# A minibinder against the N-terminus and neighbouring helix of SdhE

The target was the FAD assembly factor SdhE from Alphaproteobacteria: MTGTSRSSDGLDARRRKLLYRAWHRGMRETDLIMGRFADASIEQLAAAELVEFEQLMEVPDRELLAWITGEADVPPNYDTALFRRLREFNRSGGGAR

The starting design was a 92-residue minibinder: SSFEEVERNFRRIDRLMDKMFRGRLDESDYRRLVRLLEKVGLSERLKRKFVDLAIDAVRNRGNESDELMNRVLDVYDEFKKEVDRILKAMNQ

This is the structural model for those sequences.
């Protein structure tokens, strides 16, 4: 069964919710990509990055995946430093392991 | 196979937990959760936590509550630990 490999203990409520949400988007590929990125990063994200992360949670999975893989251009309002970190995390094998 | 059936039942429980998290668990979902809990090898303590949580989730359906959401997340953490242990033991 897929799911988080880290405890949410010690995370504030906002981060615990986002970590859970990242693994429960509904599509296997985006669950793995977002979930593994959240496992690695959620504790260290700044407040502005949490807002950006929350906005990504509202993007339909097929669109998000197309942006991450490069099949479609990411819209400017989603082309944030956080999104670029997510995409790079996936390319470097953090999401592929 | 037995492993695939057990894993499928755990995925079904996970989906019902997600309904609790999203405030969407209804009474039909509750009855289905109880039946699934009877089929899986989770500890009796965790099963009781699931049932208690699900009752509250149905009663508070549609109402936002950080307290309920945190309880769902606490039960989810315990669930993941027991599931990982059970599946590892079956895959020895």

The site comprised the target's N-terminal loop, from Met1 to Asp9, and a helix presenting Ala13, Arg16, Lys17, Tyr20 and Arg21, with His24 just beyond its end. The binder met this surface with helices 1 and 4.

All structures and binding effects here came from computation, and none was measured. Each candidate was made from the best design so far, called the reference, and compared with it. Replacements always refer to the binder.

## The face around target Tyr20 and His24

Predicted binding strength for the first candidate, Phe21Leu/Leu73Ser/Asp74Asn, was far lower than for the starting design. Binder Phe21 and Leu73 had both rested against target Tyr20, while binder Asp74 paired with target Arg16. The candidate had no reliable bound structure. Less nonpolar surface and a missing charge were plausible causes, but could not be separated.

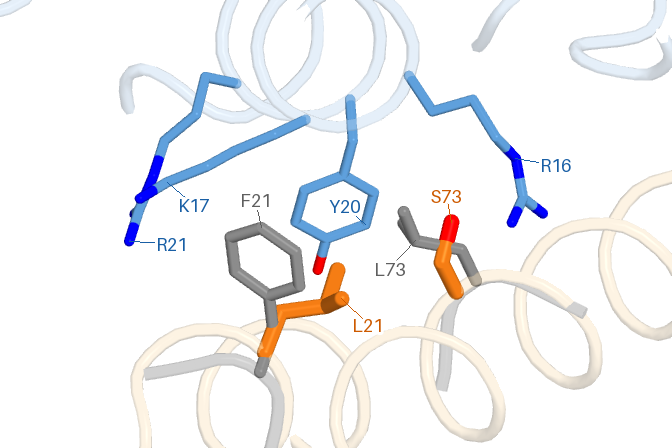
Leu73Ser and Phe21Leu are laid onto the earlier pose near target Arg16, Tyr20 and Arg21, with old side chains gray, new ones orange and target residues blue. The close-ups each come from a single predicted structure, whose polar contacts are dashed; only those that persist from model to model count as bonds in the text.

For Tyr76Glu, the computed binding outlook was negative. The tyrosine on binder helix 4 had lain against target Tyr20 and His24, and without it the binder could not be placed with confidence. A carboxylate was probably a poor substitute for a ring among aromatic neighbours.

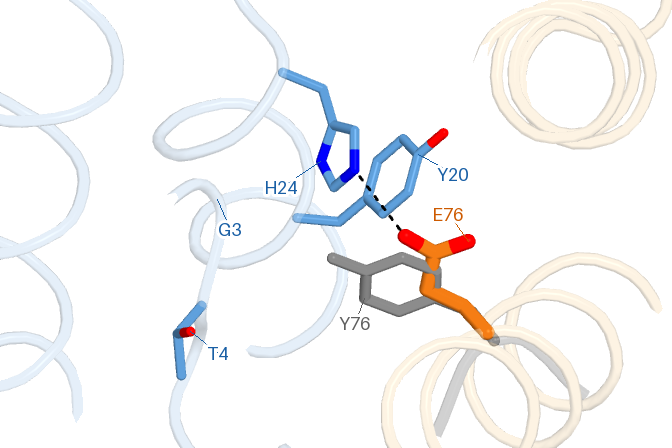
Tyr76Glu is shown beside target Thr4, Tyr20 and His24.

Arg22Ile/Tyr76Thr/Lys80Glu was predicted to be strongly affinity-reducing. Binder Arg22 had hydrogen-bonded to the backbone of target His24, and binder Lys80 had leaned on target Met1 and Gly3. Changing both along with Tyr76 may have loosened the hold on helix and loop together, though no dependable complex emerged to show it.

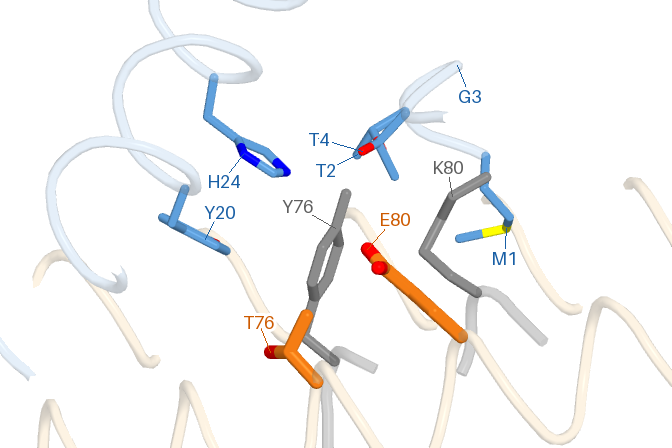
Lys80Glu and Tyr76Thr appear with target Met1, Gly3, Tyr20 and His24.

Binding was modelled for Phe10Leu/Asp14Ser/Asn70Tyr, and the combination hurt it. Binder Phe10 and Asn70 had only grazed the target, whereas Asp14 had hydrogen-bonded to target His24. Losing that bond or adding a bulky ring could have been responsible, but the candidate's placement was too uncertain to tell.

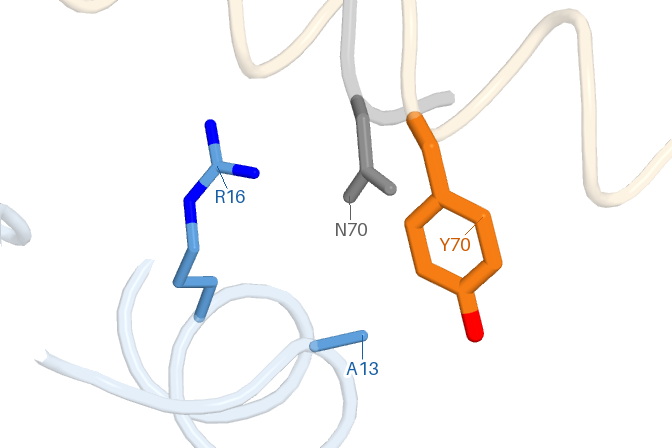
Asn70Tyr is drawn next to target Ala13 and Arg16.

Phe21Val/Leu73Tyr/Tyr76Leu was expected to bind more weakly than the reference. All the new side chains still touched target Tyr20, and binder Tyr73 also reached target Lys17. However, binder Asp14 lost its bond to target His24, and binder Met69 and Lys80 came away from target Lys17 and Gly3, respectively. Covering Tyr20 was apparently not enough, and the starting design remained the reference.

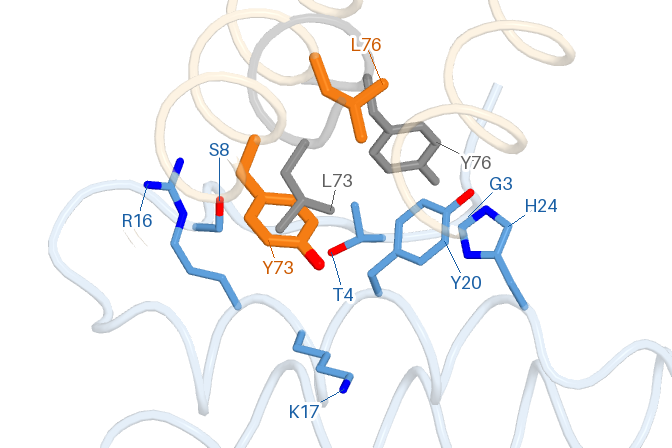
Leu73Tyr and Tyr76Leu are shown with target Arg16, Lys17, Tyr20 and His24.

## Around the target's N-terminus

The predicted outlook for Arg11Thr was positive, and this candidate became the reference. Old and new side chains on helix 1 alike merely brushed target Met1. Elsewhere, binder Asp77 no longer sat close to the like charge of target Asp9. That may have helped, but the local contacts did not explain the gain.

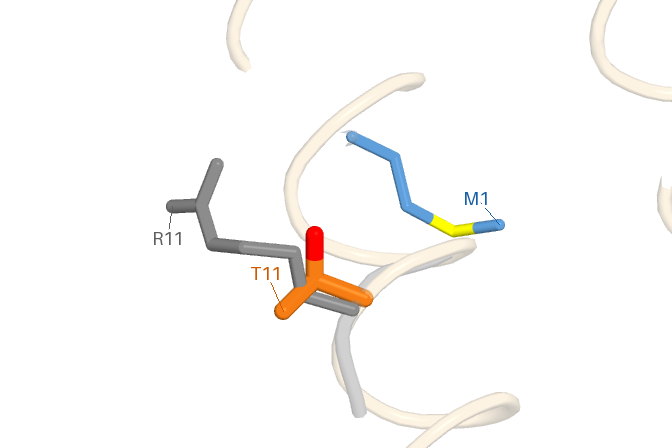
Arg11Thr appears beside target Met1.

Phe79Lys was computed to be strongly affinity-reducing. The phenylalanine on helix 4 had packed against target Met1, whereas lysine found no lasting partner. Binder Glu7 also lost its packing and hydrogen bond with Met1, and binder Asp14 its bond to target His24. The nonpolar ring probably helped hold the methionine where helix 1 could reach it.

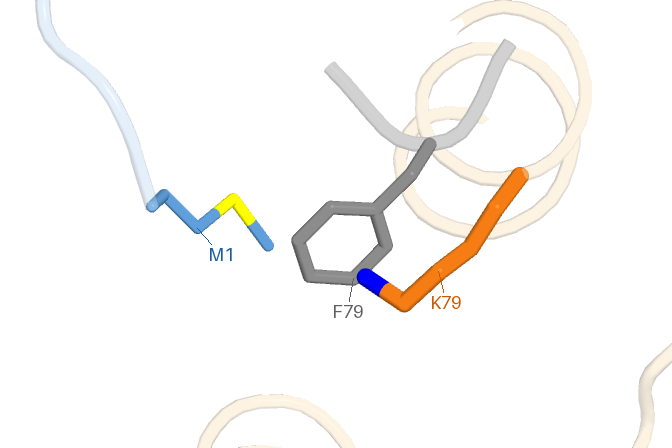
Phe79Lys is drawn with target Met1.

When Tyr76Val was evaluated, predicted binding suffered badly. Valine made no persistent target contact, and binder Glu7 and Asp14 again let go of target Met1 and His24. Hydrophobicity alone seemed insufficient here, presumably because a short, branched side chain could not span the distance covered by the ring.

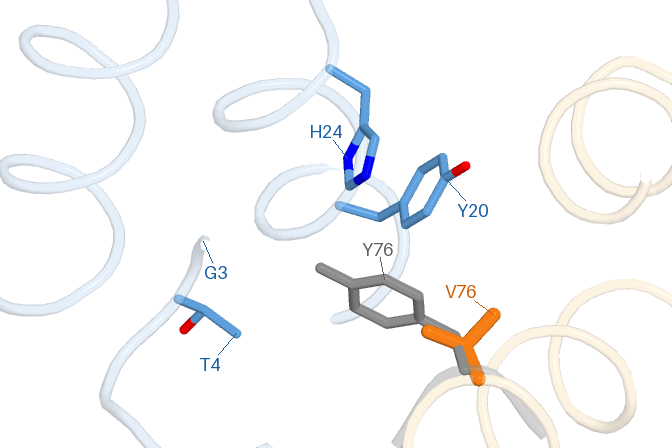
Tyr76Val is shown near target Thr4, Tyr20 and His24.

Modelled binding strength for Lys80Gly fell far below that of the reference. Lysine had lain along target Met1 and Gly3, while glycine scarcely reached Met1. Binder Tyr76 gained a hydrogen bond to target His24, but the same helix 1 contacts disappeared. Removing the side chain likely left the target loop unsupported, and glycine may also have destabilised helix 4.

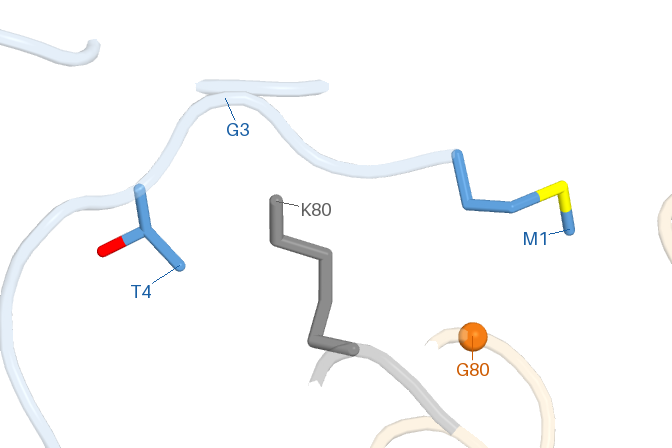
Lys80Gly appears with target Met1, Gly3 and Thr4.

## Along the target helix

For Asp18Ala, the computed outlook was favourable, and the replacement was carried forward. The aspartate on helix 1 had hydrogen-bonded to target Tyr20 and rested on target His24. Alanine kept that packing and bonded to Tyr20 through its own backbone. Binder Asp66 also gained a salt bridge to target Lys17, and binder Lys80 a hydrogen bond to the backbone of target Thr4. A small, helix-favouring residue may have allowed a close fit without the cost of desolvating a carboxylate.

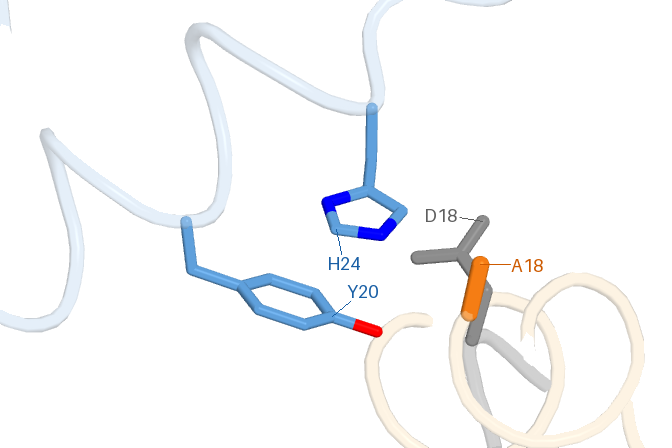
Asp18Ala is shown beside target Tyr20 and His24.

Leu73Ile was predicted to be affinity-enhancing and joined the reference. Both isomers packed against target Arg16, Lys17 and Tyr20, although Arg16 lost its hydrogen bond to this residue's backbone and its salt bridge with binder Asp77. In exchange, binder Val72 met target Tyr20, and binder Tyr76 settled against target Thr4 and bonded to its backbone. Moving the side chain's branch point seemed to improve the seating of its neighbours on helix 4.

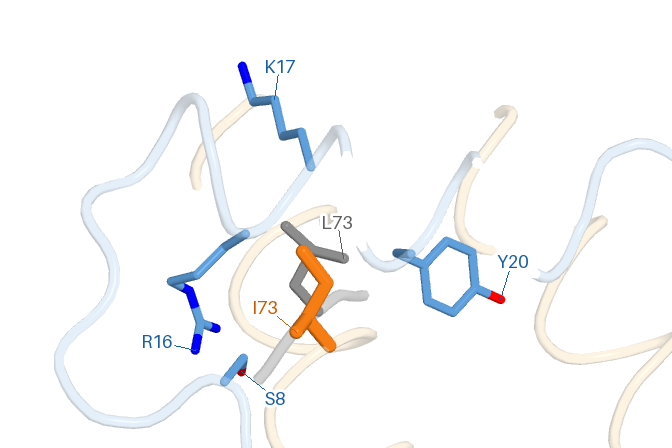
Leu73Ile is drawn with target Arg16, Lys17 and Tyr20.

Tyr76Glu was evaluated again in this new background, where it severely hurt predicted binding. Glutamate still touched target Tyr20 but gave up target Thr4 and His24, and binder Glu7 and Asp14 parted from target Met1. This suggested that the tyrosine tied the loop and helical parts of the site together.

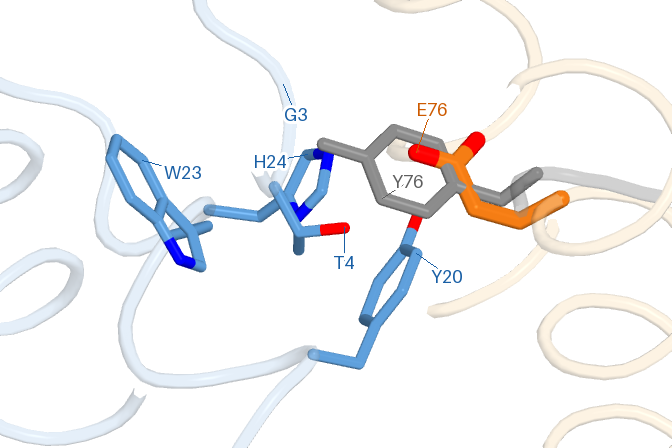
Tyr76Glu appears among target Thr4, Tyr20, Trp23 and His24.

Computed binding strength for Phe21Thr/Arg61Glu/Asn70Glu was higher than for the reference, and all three replacements were kept. Binder Thr21 stayed against target Tyr20 and hydrogen-bonded to target Arg21 through both side chain and backbone. Binder Glu70 packed against target Ala13 and formed a salt bridge with target Arg16, which asparagine had hardly touched. Position 61, in a binder loop, had no steady target contact before or after.

Meanwhile, binder Met69 gained contact with target Tyr20 and Arg21, while binder Asp66 and Ile73 left target Lys17. A hydroxyl and a carboxylate plausibly suited this arginine-bearing helix, but no single replacement could be credited.

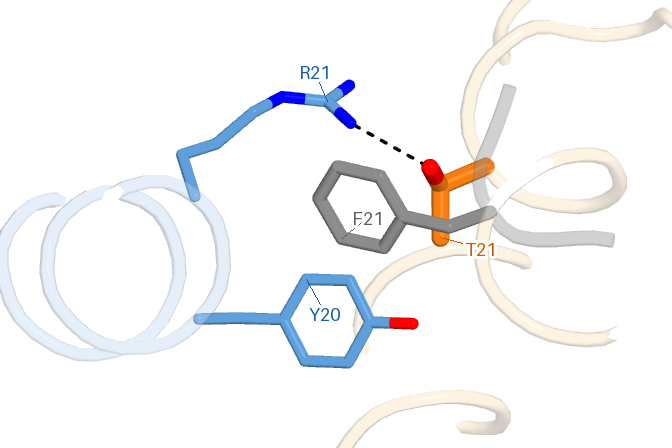
Phe21Thr is shown next to target Tyr20 and Arg21.

## Around target His24, Arg21 and Ser8

The modelled outlook for Tyr76His was strongly negative. Histidine retained target Tyr20 but lost target Thr4 and His24. Binder Asp77 regained its salt bridge to target Arg16, yet released the backbone of target Ser8. Even an aromatic substitute seemed inadequate, probably because it lacked tyrosine's length and terminal hydroxyl.

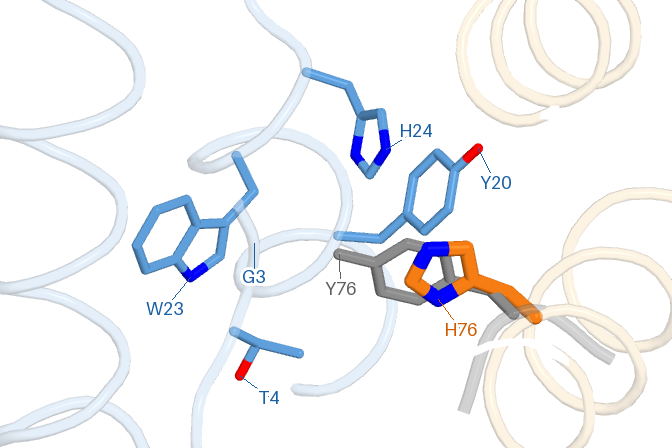
Tyr76His is drawn with target Thr4, Tyr20, Trp23 and His24.

Arg22Lys came out as affinity-reducing in the prediction. The binder arginine had lain against target Arg21 despite their like charges, whereas lysine held no stable contact. Hydrogen bonds from binder Ala18 to target Tyr20 and from binder Thr21 to target Arg21 also vanished. Flat guanidinium groups can stack, so shape may have mattered more than charge here.

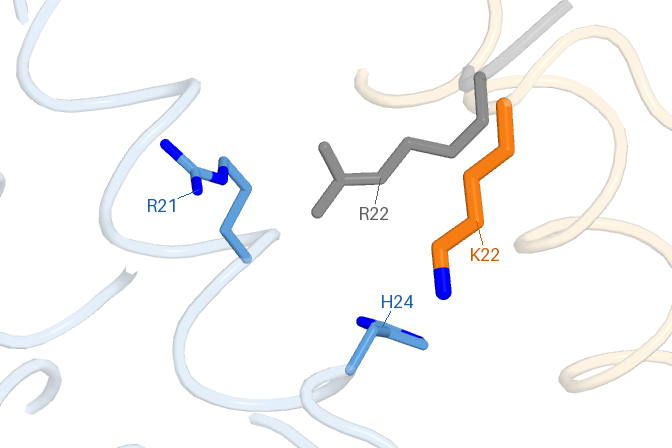
Arg22Lys appears beside target Arg21 and His24.

Binding was computed for Met69Gln, which hurt it greatly. The methionine on helix 4 had stretched across target Lys17, Tyr20 and Arg21, but glutamine only skimmed Lys17, and binder Thr21 lost its bonds to target Arg21. A polar amide of similar length was probably ill suited to a surface formed by a ring and the aliphatic stems of basic residues.

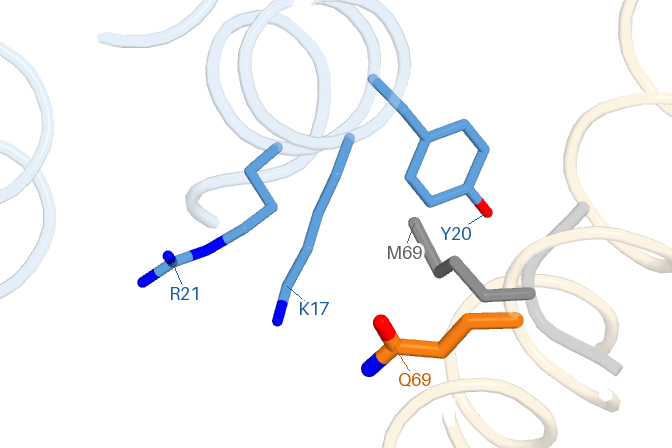
Met69Gln is shown with target Lys17, Tyr20 and Arg21.

Predicted binding strength for Met69Gln/Asp77Thr/Val83Phe was far lower than for the reference. Binder Asp77 had hydrogen-bonded to target Ser8, and binder Val83 had touched target Met1. No trustworthy bound arrangement was found. Since Met69Gln had already fared badly alone, the result said little about its companions.

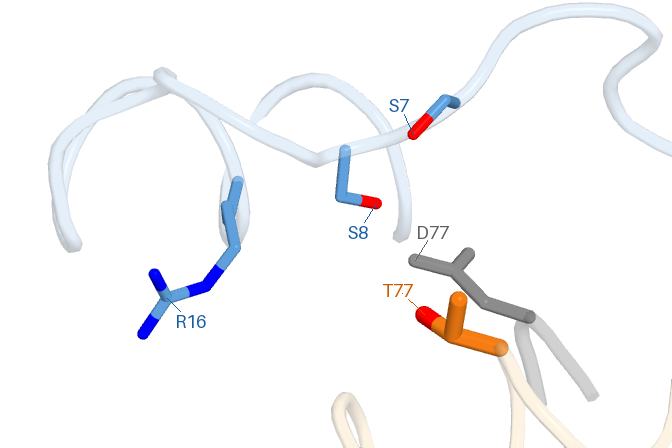
Asp77Thr is drawn near target Ser7, Ser8 and Arg16.

## The whole interface

The best design carried Arg11Thr/Asp18Ala/Phe21Thr/Arg61Glu/Asn70Glu/Leu73Ile. Its interface was modelled with confidence, and it was predicted to bind far better than the start.

Its sequence was: SSFEEVERNFTRIDRLMAKMTRGRLDESDYRRLVRLLEKVGLSERLKRKFVDLAIDAVRNEGNESDELMERVIDVYDEFKKEVDRILKAMNQ

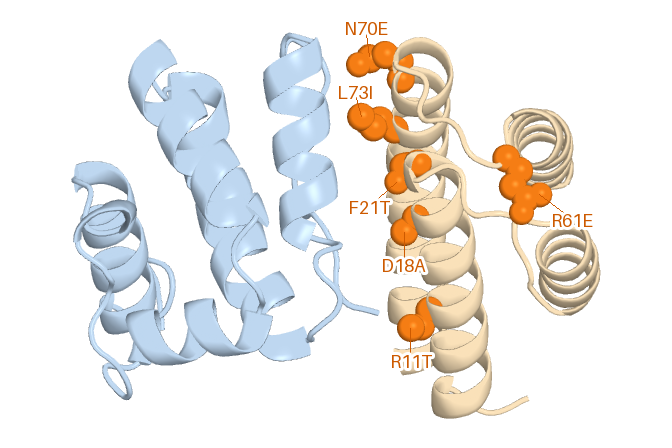
The final complex shows the target in pale blue and the binder in pale orange, with side chains that differ from the start as orange spheres.

The predictions favoured a binder that held the target's N-terminal loop and helix together. Binder Tyr76 was the clearest requirement, reaching target Thr4, Tyr20 and His24. Around target Met1, the preferred binder residues were a nonpolar ring at 79 and a long side chain at 80. Binder Glu7, Asp14 and Asp77 added hydrogen bonds to target Met1, His24 and Ser8, respectively, though none was varied alone.

Around target Tyr20 and Arg21, the predictions favoured a small alanine at binder position 18, arginine at 22, and hydrophobic methionine and isoleucine at 69 and 73. The best design also offered polar partners to the target's arginines, with binder Thr21 facing Arg21 and binder Glu70 and Asp74 facing Arg16, although these positions were changed only in combinations.

The replacements to avoid, on these predictions, were glutamate, valine or histidine at binder position 76, polar side chains such as glutamine at 69 or lysine at 79, glycine at 80, and even the conservative lysine at 22.